Side chains at a nanobody interface with a cupin protein

A phenylalanine on a strand of our target, a cupin domain-containing protein, offered its ring to the starting nanobody, whose CDR1, CDR2 and framework gathered around it. The structures and binding effects described here may be believable, but all were computed and none was measured.

The target sequence: MKHLPRTNYKEVSGDGYLKRIVLEAKDIGLKDTLLQEVQFTAGEKVAFHFHQVTREIFYCLAGPAPFVINGQPVVMNEGDCLICEPGDVHGNPVIDNDFRILVLKVGFREHDTIWLEG

The starting nanobody: QVQLVETGGGLVQAGGSLRLSCVASGGISGIGMIGWFRQAPGKERDFVAGILIGSGKTYYQDSVKGRFTISRDNAKNTVYLQMNSLKPEDTAVYYCKADVRVGGDPWDLYAVWGRGTLVTVSS

With each chain numbered sequentially rather than by an antibody scheme, that phenylalanine was the target's Phe50. The binder's CDR3 lay against other target residues, including Phe48, Asn70 and Val89. Each mutant was made from the current lead, initially this starting design, and compared with it.

(1) We began with D108G, at a CDR3 aspartate that only grazed the target's Phe48. The mutation was predicted to be harmful. No reliable binding arrangement emerged, and so faint a contact hardly explained the loss, although glycine may have made the loop too flexible.

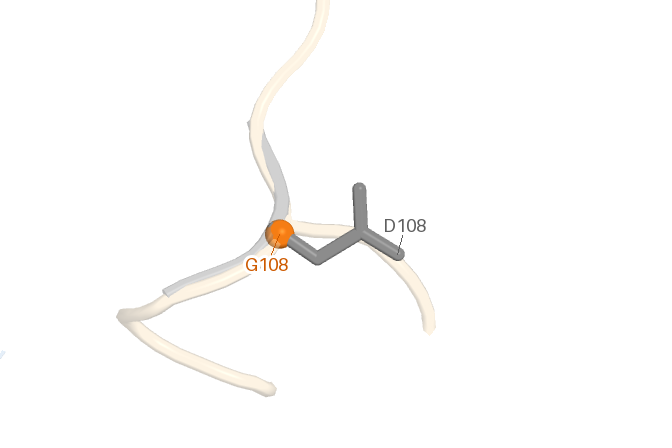
D108G, with the old side chain gray and the new residue orange; target residues, blue in these close-ups, were too distant to draw here. Dashes in these pictures mark polar contacts in a single prediction; the description keeps to bonds found in a majority of the models.

(2) M33E put a glutamate in CDR1, where methionine had rested against the target's Phe50 and Leu116. This mutant underperformed badly in silico. Its position on the target was uncertain, but burying a negative charge against those hydrophobic side chains would probably have been costly.

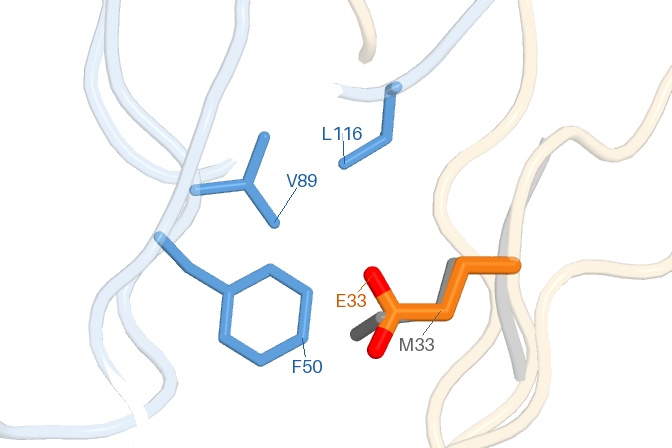
M33E, superimposed on the earlier design's pose, with target residues Phe50, Val89 and Leu116.

(3) Back in CDR3, D99G removed a side chain that leaned on the target's Val89. The change was computed to be strongly unfavorable, and the new contacts could not be trusted. Glycine may have given up both the packing and some of the loop's shape.

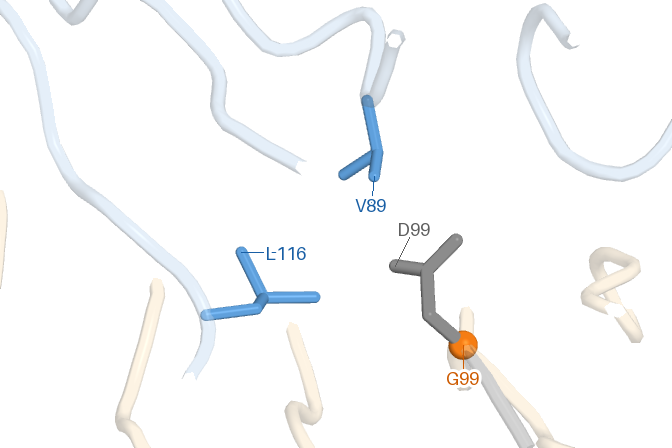
D99G, overlaid on the earlier design's pose, near the target's Val89 and Leu116.

(4) The binder's Trp107, in CDR3, spread across the target's loop residues Lys45, Val46, Ala47 and Pro93, and W107F gave it a smaller ring. This was predicted to diminish binding. The complex was left ill defined, perhaps because phenylalanine could not cover as much surface as the broad indole.

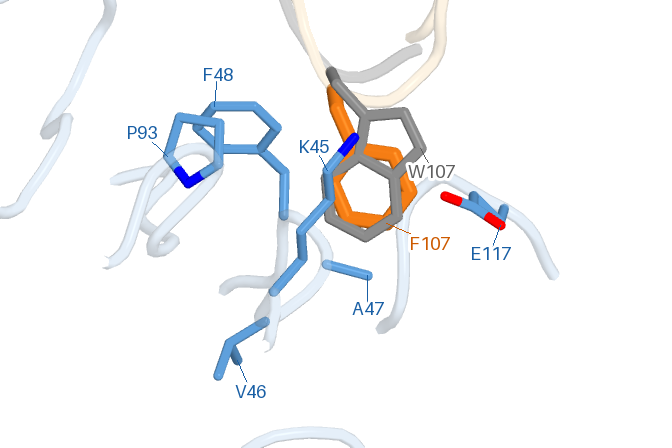
W107F among target residues including Lys45, Val46, Ala47 and Pro93.

(5) K97S shortened a CDR3 lysine that lay against the target's Asn70 and hydrogen-bonded to it. The modelled interface deteriorated sharply, leaving no dependable view of the serine. It was probably too short to reach Asn70, and the positive charge was gone as well.

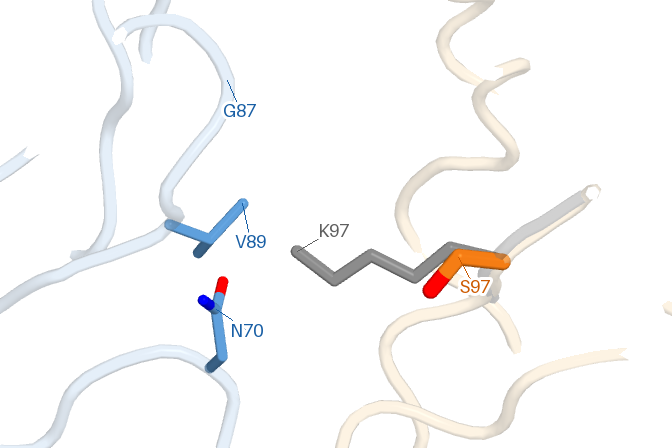
K97S, placed on the earlier design's pose, with the target's Asn70, Gly87 and Val89.

(6) With W107Y we returned to the tryptophan covering the target's Lys45, Val46, Ala47 and Pro93. The tyrosine mutant underperformed in silico and could not be placed with confidence. Together with the phenylalanine result, this suggested that the patch needed tryptophan's size and shape as well as an aromatic ring.

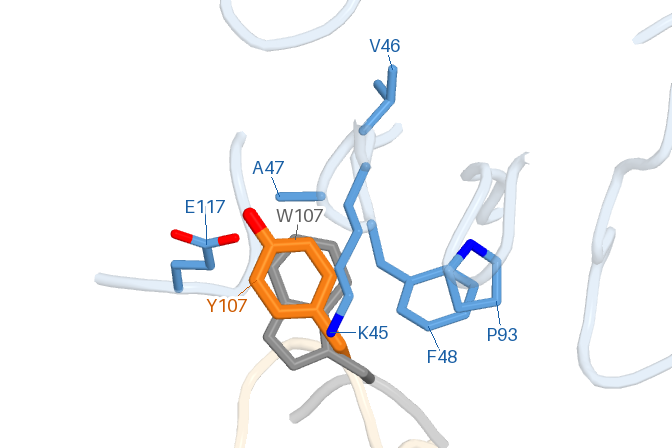
W107Y beside the target's Lys45 to Phe48, Pro93 and Glu117.

(7) Next door in CDR3, P106F replaced the proline that met the target's terminal Gly118. It was predicted to be very harmful. The mutant's contacts remained unresolved; proline may have held a bend beside the binder's Trp107 that a bulky, less constrained residue could not preserve.

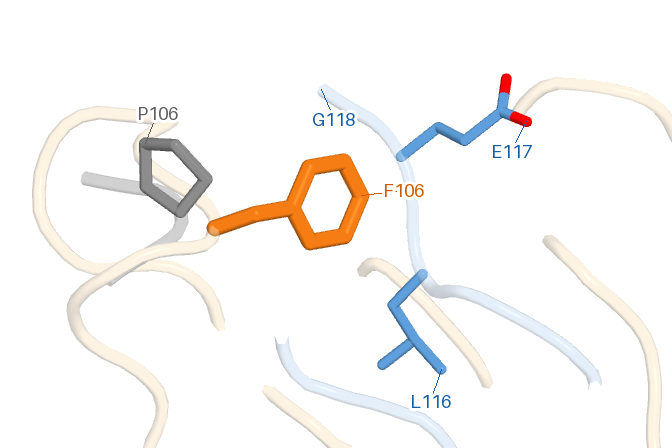
P106F with the target's Leu116, Glu117 and Gly118.

(8) G32L added a side chain to a CDR1 glycine that had no lasting contact with the target. Predicted binding diminished greatly, and no clear binding mode remained. The contacts gave no explanation, though leucine might have crowded the loop or strained a backbone shape suited to glycine.

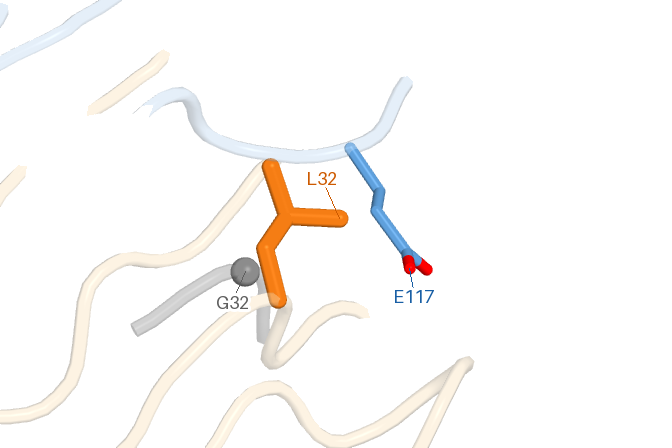
G32L near the target's Glu117.

(9) D108N swapped the CDR3 aspartate at the fringe of the target's Phe48 for its neutral amide. This mutant outperformed the starting design in silico and became the current lead. Asparagine still only brushed Phe48, so direct contact did not account for the gain. Since glycine had also removed the charge, the benefit may have come from losing it while keeping a small polar side chain.

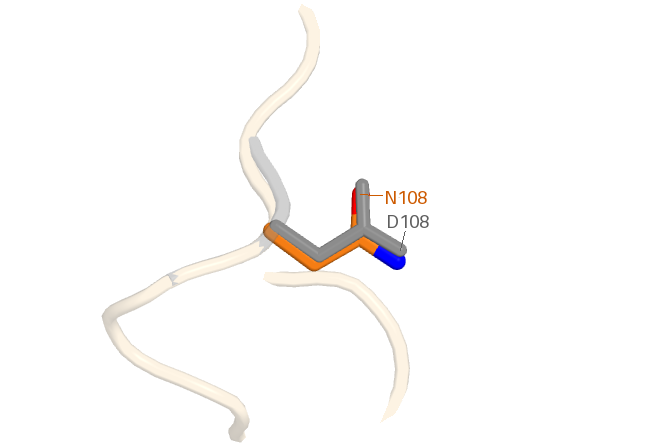
D108N, with no target residue near enough to be drawn.

(10) With Asn108 now in the binder, Y59W enlarged a CDR2 tyrosine that touched the target's Phe50, Gln52 and Ile114. The mutation was computed to be highly unfavorable. There was no trustworthy geometry to inspect, but the indole was plausibly too bulky for this spot.

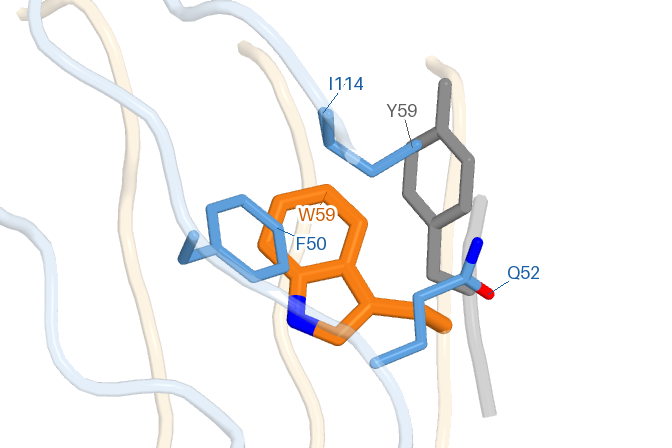
Y59W with target residues Phe50, Gln52 and Ile114.

(11) K97N put an amide in place of the CDR3 lysine hydrogen-bonded to the target's Asn70. It was predicted to diminish binding severely, and the binder's placement became doubtful. Asparagine and serine could both have offered hydrogen bonds, so lysine's reach or charge seemed to be what mattered.

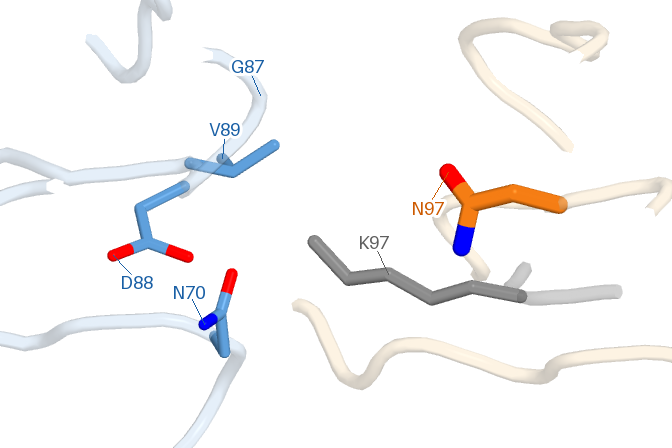
K97N alongside the target's Asn70, Gly87, Asp88 and Val89.

(12) In D99L, the CDR3 aspartate against the target's Val89 became a leucine. The modelled interface deteriorated greatly, with no convincing arrangement of the two chains. Leucine might have seemed a natural partner for valine, but this result and the glycine one hinted that the carboxylate helped organize the binder's loop.

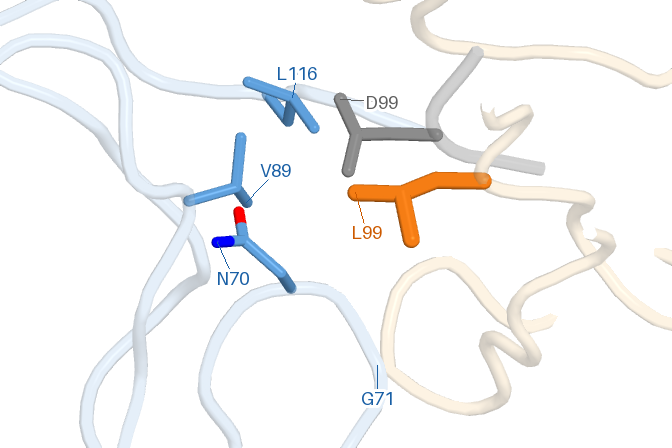
D99L amid the target's Asn70, Gly71, Val89 and Leu116.

(13) L109F brought an aromatic ring to the CDR3 position where leucine nestled against the target's Phe48. In silico, it underperformed the current lead by a wide margin. Where the ring settled was unclear; it may have been too large and rigid for the space.

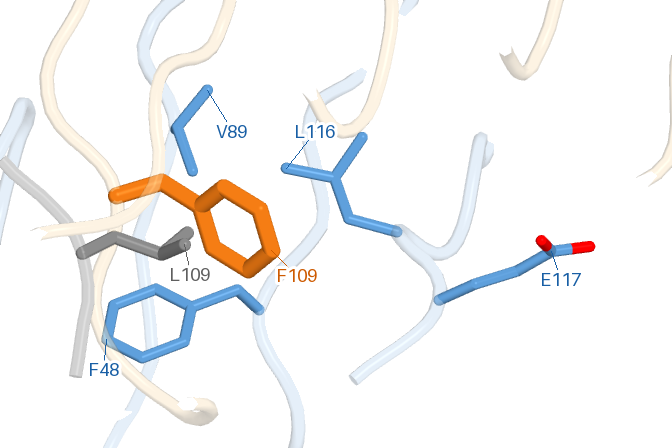
L109F with target residues Phe48, Val89, Leu116 and Glu117.

(14) L109T exchanged the same leucine, beside the target's Phe48, for a smaller and more polar residue. This was predicted to be very harmful too, and yielded no reliable contacts. Threonine probably lost hydrophobic packing, so the two mutants pointed to a close fit for leucine.

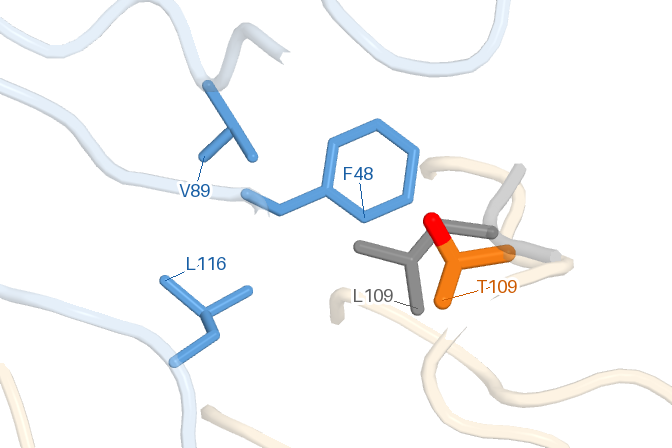
L109T near the target's Phe48, Val89 and Leu116.

(15) M33I put a branched side chain in place of the CDR1 methionine, which in the current lead contacted the target's Phe50. The change was computed to be unfavorable. Yet isoleucine touched both Phe50 and Leu116, and the binder's Phe47 gained contact with Phe50. The target's Glu117 also picked up a salt bridge from the binder's Arg101 and packing from its Pro106. These additions did not explain the loss; perhaps flexible methionine fitted the hydrophobic patch with less strain.

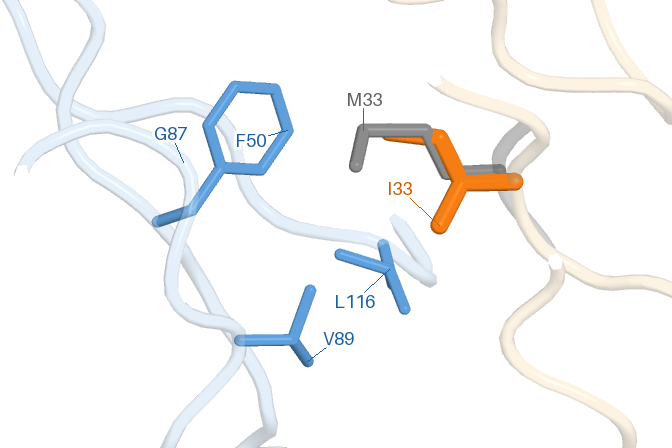
M33I among the target's Phe50, Gly87, Val89 and Leu116.

(16) A111Y placed a large ring where a CDR3 alanine had sat against the target's Asn70. It was predicted to be harmless but no real help, and the current lead stayed. The binder adopted a different pose, with tyrosine lying against the target's Glu85 and hydrogen-bonding to its Asp88. It may simply have traded one set of interactions for a comparable one.

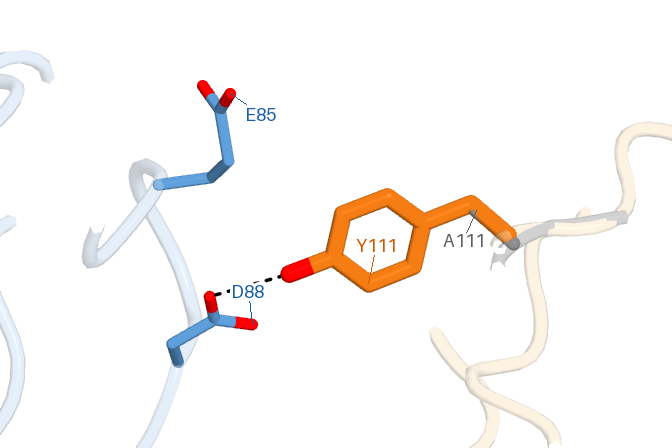
A111Y, with the old binder superimposed on the new pose, beside the target's Glu85 and Asp88.

(17) N108F replaced the CDR3 asparagine that skimmed the target's Phe48. Binding was predicted to diminish sharply. The new ring scarcely met Phe48 either, and the binder's Phe47 gained contact with the target's Phe50, so the contacts left the drop unexplained. A large hydrophobic group with little to bury against may have disturbed the loop.

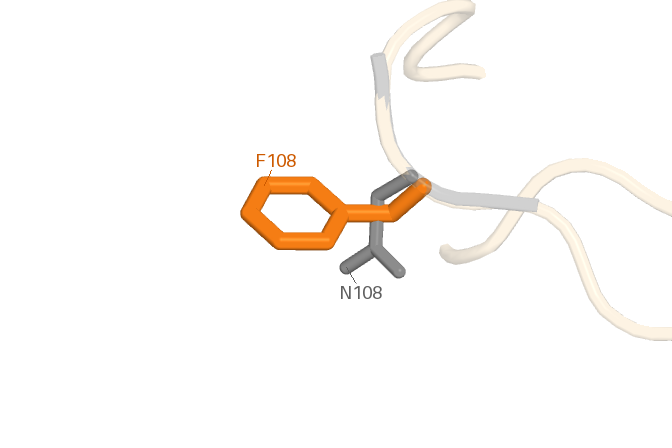
N108F, with no target residue within drawing distance.

(18) Y59S trimmed the CDR2 tyrosine that lay against the target's Phe50, Gln52 and Ile114. The mutation was predicted to boost binding, and this mutant became the current lead. Serine kept Phe50 and Gln52 but let go of Ile114, while the binder's framework residues Phe47 and Asp62 gained contacts with the target's Phe50 and Val53, respectively. A smaller residue probably let the framework settle closer, which also fitted the result with tryptophan.

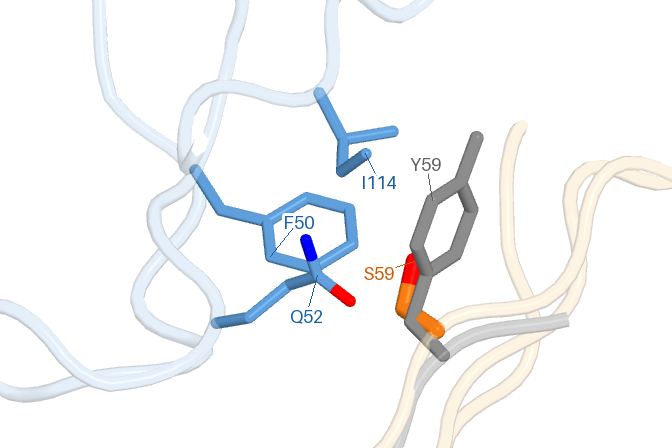
Y59S with the target's Phe50, Gln52 and Ile114.

The best design overall therefore carried Y59S/D108N. It far outperformed the start in silico, although its interface was predicted with only moderate confidence.

Its sequence: QVQLVETGGGLVQAGGSLRLSCVASGGISGIGMIGWFRQAPGKERDFVAGILIGSGKTSYQDSVKGRFTISRDNAKNTVYLQMNSLKPEDTAVYYCKADVRVGGDPWNLYAVWGRGTLVTVSS

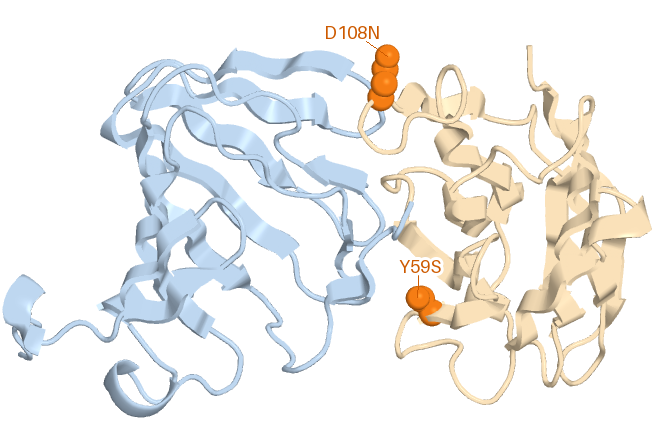
The whole final complex, with the target pale blue, the binder pale orange and the Y59S/D108N side chains as orange spheres.

So what did this target want from a binder? In CDR3, the predictions favored a broad Trp107 over the target's Lys45 to Ala47 and Pro93, an aliphatic Leu109 against its Phe48, and a long, positive Lys97 reaching its Asn70. They also favored keeping the binder's Asp99 by the target's Val89, and its Pro106 by the target's Gly118.

Around the target's Phe50, they favored a flexible, hydrophobic Met33 and a small Ser59 on the binder. The final model also had the binder's Phe37 and Phe47 against the target's Gly87, its Leu52 against the target's Ile114 and Leu116, and its Asp62 in a salt bridge with the target's Arg109, though these positions were never varied.

At the binder's position 108, a small neutral amide did best, and position 111 tolerated tyrosine with a change of pose. The predictions argued against negative charge or isoleucine's branching at 33, extra bulk at 32, 59 or 106, shorter neutral residues at 97, and smaller rings at 107. They also disfavored glycine or a large hydrophobic residue at 99 or 108, and either a ring or a small polar side chain at 109.